User: What surface does this minibinder cover on the phosphohistidine phosphatase from Flavobacteriaceae?

Target: MKEIHLIRHAKSSWDLPLPDHKRPLAQRGIMDAMNVGKSLIEKQLNVEAVYCSPSERTRQTADIILNETALKRLPFHYVDDLYDFHGNGLLSVIKSLPDVYNSVMVFGHNHAITWFVNNYTSHYFDNVPTCGYLNISFPISSWNELQKGVLLNHLFPKDLR

Starting binder: MTKEERLALFRKAYEIAKKNPEYFGGGSLKDFARAARDIENGEETEEQIKLADDVSAYLEKLQ

Here is the predicted structure of the unmutated complex.
């Protein structure tokens, strides 16, 4: 059984004309990440490693959520292919995860995340919002055998405001 | 902004984002297209209203 805790970065700022990968979080995004992180600590997550897109907005989201959940001690990896807006990069990274890990947290982007949950679970979302959290389990023993799984729960920041 | 102004903004932002992928990720293209669709269908969200203000100001700074 393999499990993913999948998070879309929080709301980014449009205040400065920066290259896309350098765009930071907006204040609302910082607040949402703190609120989601606080809610997730109540779930006592069993996460063994963290994989994060190298963009500034995903880095900041991960920093806040890992601090709130006391998961900063975990192995943490930036993965270039998680800077993905379509789904193929995200899928490739998940299939290549080390089999020593049965549960990982992944920080990425839309619409890769919305595409993934719609194609790899029986659930449908028109849109996974910024700072949206998805917990998905897969009936597999190796990540390279990835197939449709079960959406165990989800948490969206508008539900916490 | 009025609803009509936000619709025009998101259509313009979509075209600008297509031409400027370094400054707009592929997620922005879909967000702008979705916002325009939702406005036309009377389904615009408060988040999309706020996004229009942010993007309008951002596009002025790019000039």
């Amino acid at each position: 059984m393999k499990e993913i805790h999948l998070i879309r970065h929080a709301k980014s700022s449009w205040d400065l004309p920066l290259p896309d990968h350098k765009r930071p979080l907006a204040q609302r995004g910082i607040m949402d990440a703190m609120n989601v992180g606080k809610s997730l600590i109540e779930k006592q997550l069993n996460v063994e490693a963290v994989y994060c897109s190298p963009s500034e907005r995903t880095r900041q989201t991960a920093d806040i959520i890992l601090n709130e959940t006391a998961l900063k001690r975990l192995p943490f990896h930036y993965v270039d292919d998680l800077y993905d807006f379509h789904g193929n990069g995200l899928l490739s990274v998940i299939k290549s995860l080390p089999d020593v890990y049965n549960s990982v947290m992944v920080f990425g982007h839309n619409h890769a995340i919305t595409w993934f949950v719609n194609n790899y679970t029986s659930h449908y979302f028109d849109n996974v919002p910024t700072c949206g959290y998805l917990n998905i389990s897969f009936p597999i023993s190796s990540w390279n055998e990835l197939q449709k799984g079960v959406l165990l729960n989800h948490l969206f920041p508008k539900d916490l405001r | 902004m009025t609803k009509e102004e936000r619709l025009a903004l998101f259509r313009k932002a979509y075209e600008i984002a297509k031409k400027n992928p370094e400054y707009f990720g592929g997620g922005s293209l879909k967000d702008f297209a979705r916002a325009a669709r939702d406005i036309e269908n009377g389904e615009e969200t408060e988040e999309q209203i706020k996004l229009a203000d942010d993007v309008s100001a951002y596009l002025e700074k790019l000039q």

Advisor: Mostly loops, including the target's stretch from W14 to D20, along with R8, H111 and D126. All structures and outcomes here are computed predictions, untested by experiment.

User: In which direction does the binder mutation pair E22M+F24R push binding?

Advisor: Sharply downward, by prediction. Originally, the binder's loop pairs the E22 backbone with target D20 and rests F24 against target W14. The variant has no reliable pose, and neither mutation can be blamed alone.

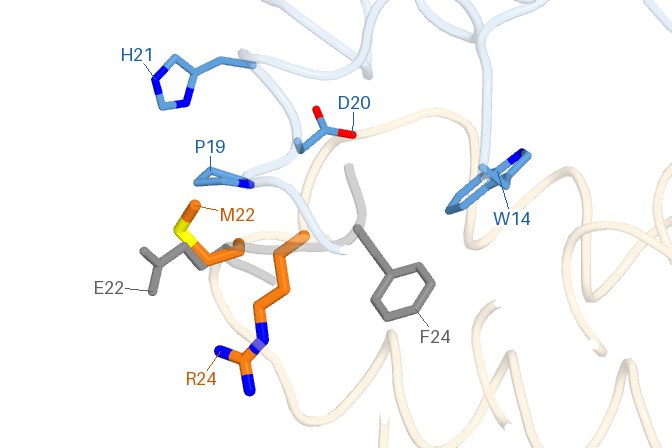
E22M+F24R overlaid on the earlier pose near target W14 and D20, with old side chains gray, new ones orange and target residues blue. Throughout, dashed lines are the polar contacts of just the one model drawn; a bond that most other predictions lack is treated as absent in the text.

User: Which better describes Y23L+G25Y: stronger than the running best, or weaker?

Advisor: Much weaker, as modelled. Binder Y23 lies against target P17, L18 and P19, while the G25 backbone hydrogen-bonds to target D20. The variant cannot be placed confidently; lost packing or crowding might be responsible.

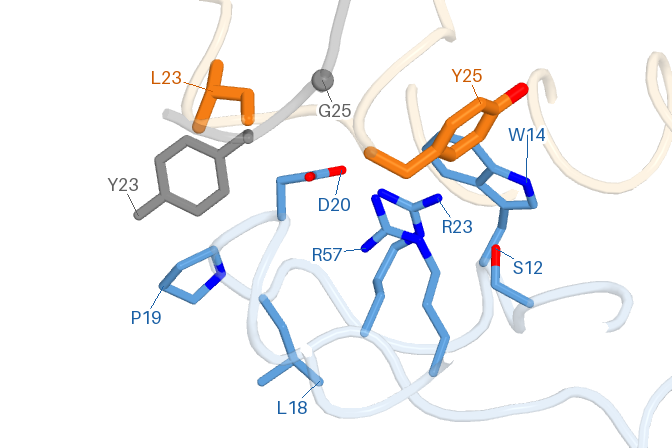
Y23L+G25Y overlaid on the earlier pose near target L18, P19 and D20.

User: Give me a call on Y23F+R34V: keep, cut, or indifferent?

Advisor: Indifferent; predicted binding is flat, so the start remains the running best. Phenylalanine preserves the ring's packing and adds a backbone hydrogen bond to target R23. Valine gives up arginine's contacts with target H111, D126 and N127, and binder D31 loses its salt bridge to target R8. These losses may be minor or offset.

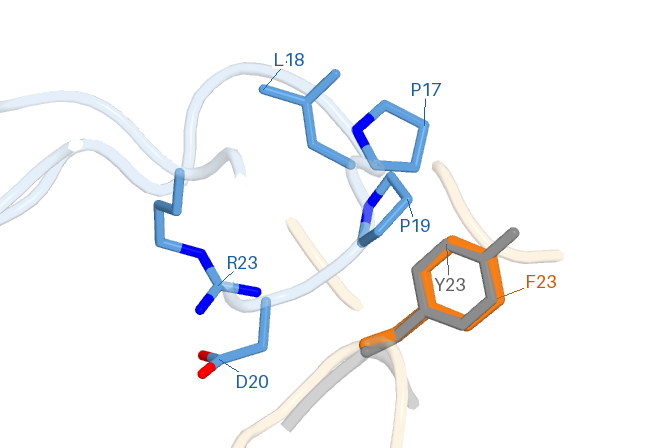
Y23F beside target P17, L18, P19 and R23.

User: Would K61E bind any differently from the running best?

Advisor: Yes, far more weakly, the prediction says. Binder K61, in helix 3, hydrogen-bonds to the backbone of target D15. Glutamate cannot donate such a bond and reverses the charge, perhaps explaining why no dependable pose emerges.

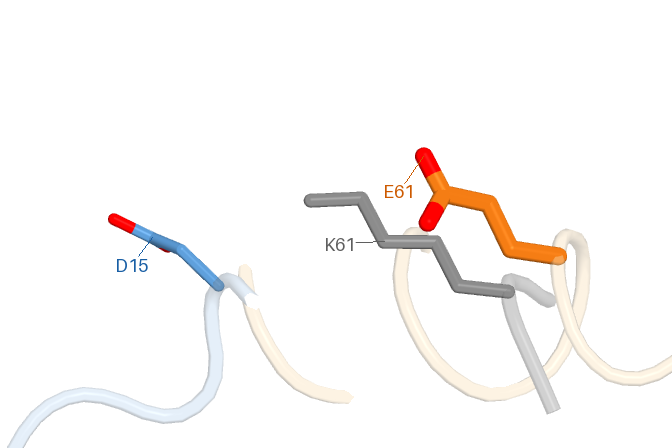
K61E beside target D15.

User: Is R37H harmful or helpful?

Advisor: Neither, by prediction, so the start stands. In binder helix 2, histidine loses arginine's salt bridge to target D126. Binder D31 and R34 also let go of target R8 and N127, respectively, suggesting these contacts contribute little here.

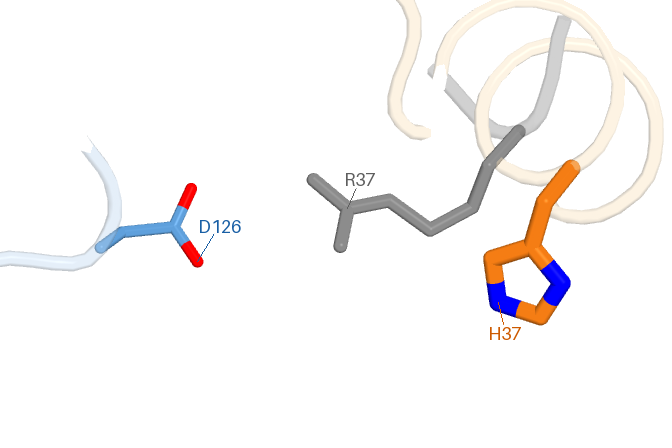
R37H beside target D126.

User: Which way does G27E push binding?

Advisor: Strongly upward, as computed, making this the running best. Glycine in binder helix 2 only grazes the target. Glutamate forms salt bridges with target R8 and R57, hydrogen-bonds to H9, H109 and the N110 backbone, and sits against F85. Its carboxylate plausibly suits this basic pocket much as a phosphate would. Binder S28 and V55 also gain contact with target W14.

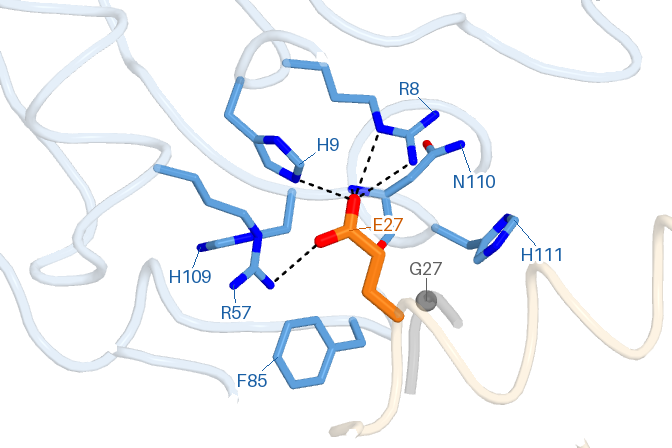
G27E among target R8, H9, R57, F85, H109 and N110.

User: Is E27I a stronger binder than the running best, or a weaker one?

Advisor: A far weaker one, by prediction, with no trustworthy pose. Isoleucine cannot replace glutamate's salt bridges or hydrogen bonds, so hydrophobic bulk appears a poor substitute.

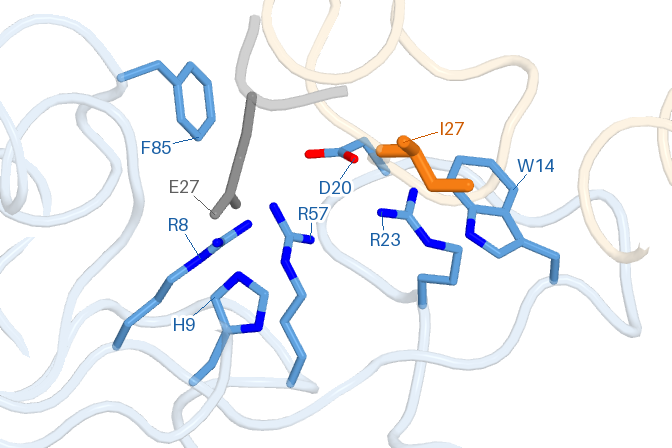
E27I overlaid on the earlier pose near target R8, H9 and R57.

User: And E27Y: keep, cut, or indifferent?

Advisor: Cut; predicted binding worsens greatly, and the pose is uncertain. Tyrosine can hydrogen-bond, but it is bulky and lacks the negative charge that target R8 and R57 seem to favor.

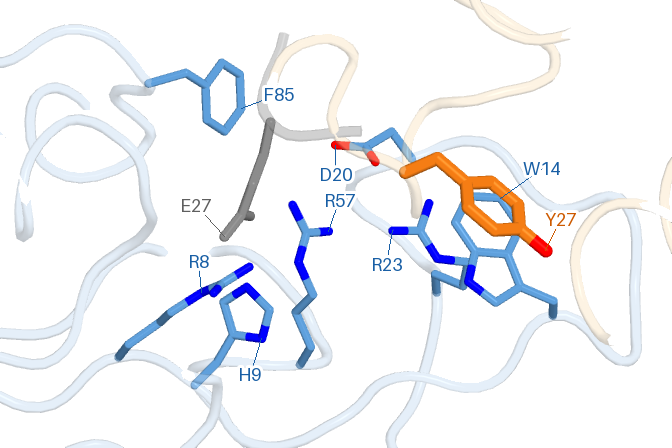
E27Y overlaid on the earlier pose near target R8, R57 and F85.

User: Would D31I change how the running best binds?

Advisor: Yes, it is expected to bind much more weakly, without a clear pose. Binder D31, in helix 2, pairs with target R8 and hydrogen-bonds to H111; isoleucine can do neither. Earlier rounds shed that salt bridge harmlessly, so its loss may not be the whole explanation.

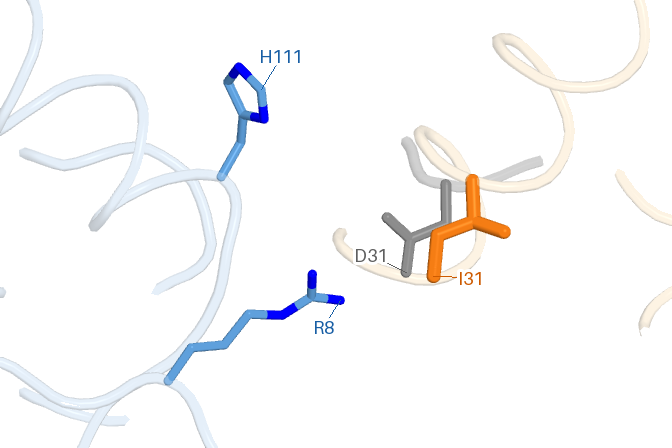
D31I beside target R8 and H111.

User: Is E27H+Y58M harmful or helpful?

Advisor: Very harmful, the prediction suggests, and no convincing pose remains. The binder loses its pocket carboxylate and the helix 3 ring covering target W14, L16 and P17. The other replacements of E27 suggest the first loss could suffice, leaving methionine's effect unknown.

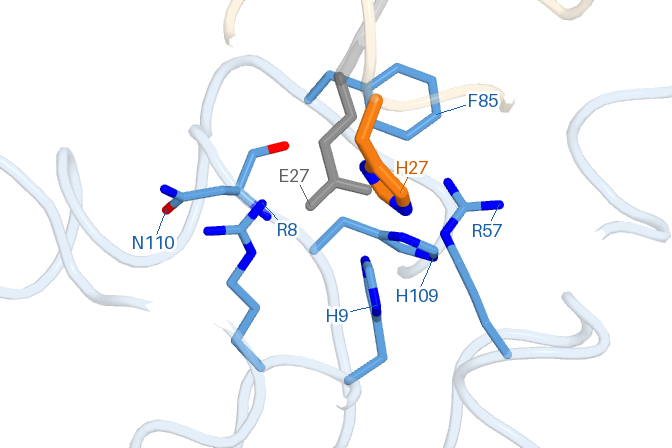
E27H overlaid on the earlier pose near target R8, H9 and R57.

User: In which direction does E22D+L62K push binding?

Advisor: Steeply downward, as modelled, with no reliable placement. Binder E22 holds target D20 through backbone atoms that aspartate shares, and L62, in helix 3, only brushes target P17. These contacts don't explain the drop.

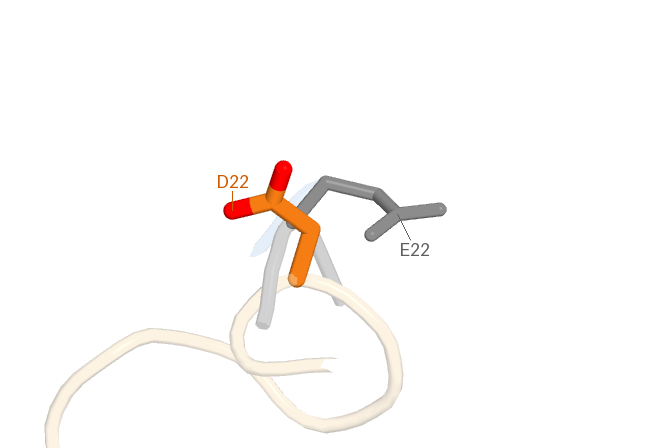
E22D overlaid on the earlier pose, with no target residue close enough to draw.

User: Which describes K30Y+Y58F better: stronger or weaker?

Advisor: Stronger, by prediction, and both mutations carry forward. In binder helix 2, Y30 retains lysine's hydrogen bond to target H86 and contact with H111, while adding packing against H86. Binder F58 still covers target W14, L16 and P17. Binder S28 loses contact with target W14, and D31 its bond to target H111. Neither mutation can be credited alone.

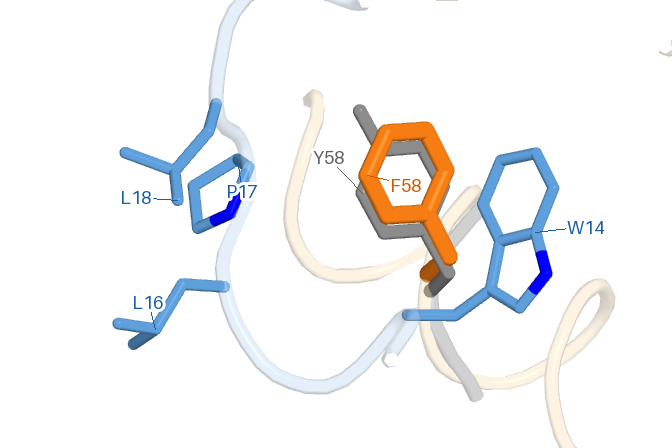
Y58F beside target W14, L16 and P17.

User: Your call on F24N: keep, cut, or indifferent?

Advisor: Cut; computed binding falls sharply. The binder's phenylalanine rests on target W14, which asparagine scarcely reaches, and binder L51 loses its contact there too. A small polar group probably disrupts the hydrophobic cluster around that tryptophan.

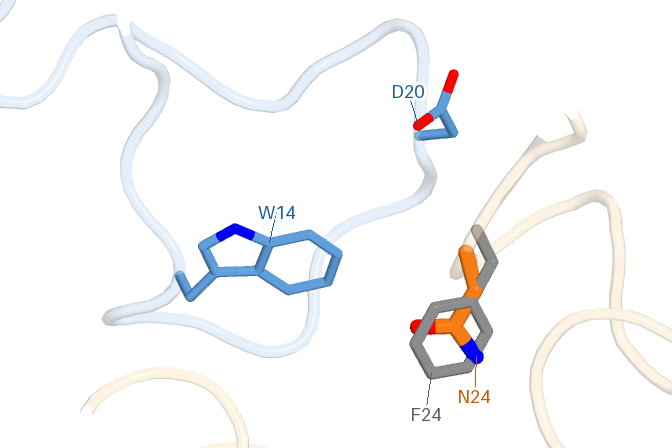
F24N beside target W14 and D20.

User: Would G25S bind any differently from the running best?

Advisor: Yes, more strongly by prediction, so it carries forward. Glycine in the binder's loop now only skims target D20 and F85, whereas serine nestles against F85, perhaps filling a small gap. Binder K61 gains contact with target P17, although E27 loses its hydrogen bond to target H109 and Y30 its contacts with target H86.

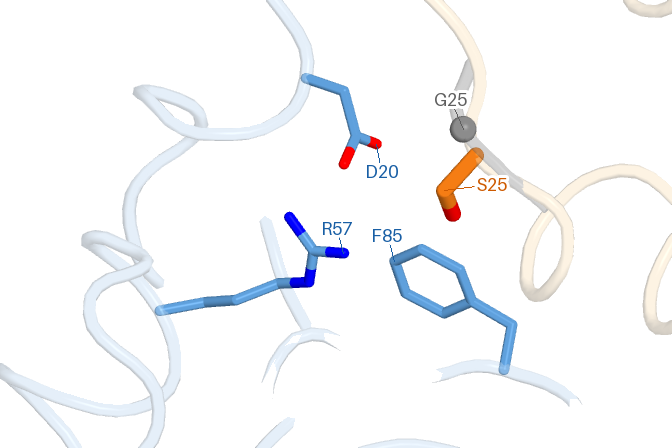
G25S beside target D20, R57 and F85.

User: Is E22F harmful or helpful?

Advisor: Neither, as modelled, so the running best keeps E22. The backbone bond to target D20 survives, and the new ring meets target P19 as binder Y23 loses that contact. Binder S25 bonds to target D20 and Y30 regains target H86, while K61 leaves target P17. These exchanges may cancel out.

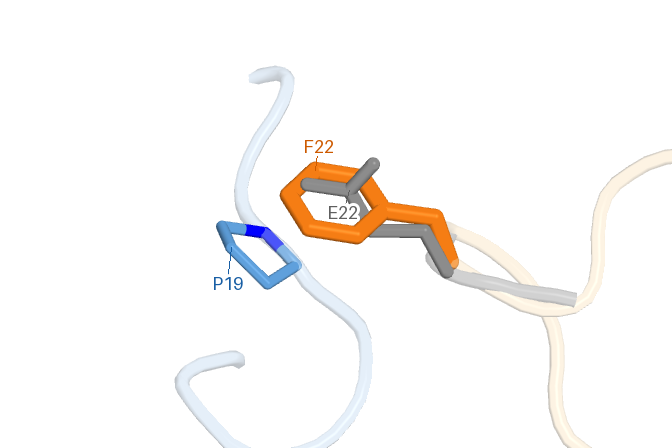
E22F beside target P19.

User: Which way does E22L+S25Y push binding?

Advisor: Far downward, by prediction. Leucine keeps the backbone bond to target D20 and adds contact with P19, while tyrosine extends beyond serine's reach to touch target D20 and Y83 as well as F85. Bonds to target H109 and H86 return, so the contacts don't explain the decline. Both rounds with binder Y25 fare poorly, hinting at excess bulk, but neither isolates it.

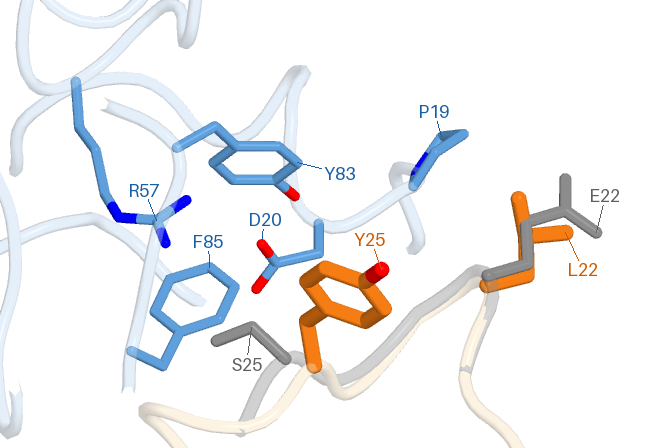
E22L+S25Y near target P19, D20, Y83 and F85.

User: Which design comes out best overall?

Advisor: The one carrying G25S+G27E+K30Y+Y58F, predicted to bind far better than the start, with a confidently modelled interface.

Its sequence: MTKEERLALFRKAYEIAKKNPEYFSGESLYDFARAARDIENGEETEEQIKLADDVSAFLEKLQ

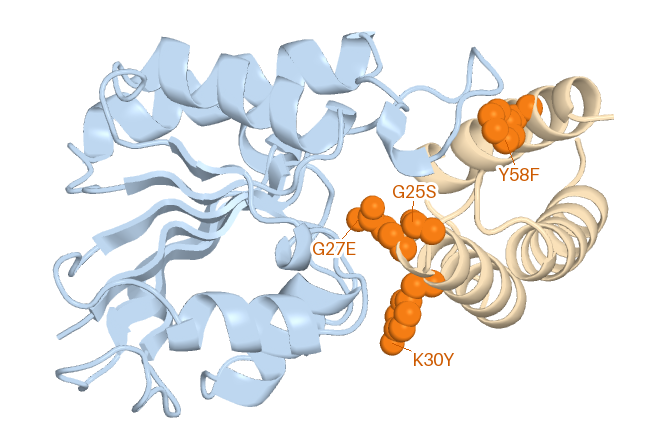
The whole final complex, with the target pale blue, the binder pale orange and side chains differing from the start as orange spheres.

User: What does this target want from a binder?

Advisor: The predictions favor glutamate at binder position 27, reaching target R8, H9 and R57, with aspartate nearby at 31. They also favor hydrophobic cover over the target's W14 to P19 loop, from aromatic rings at binder 23, 24, 32 and 58, supported by L51, V55 and L62. Serine suits binder 25 and lysine 61, while Y30 and F58 are favored as a pair. Binder 22, 34 and 37 each appear to tolerate some change.

The predictions argue against replacing the binder's acids at 27 or 31 with uncharged bulk, putting a small polar residue at 24, reversing the charge at 61 and, less certainly, placing a large ring at 25.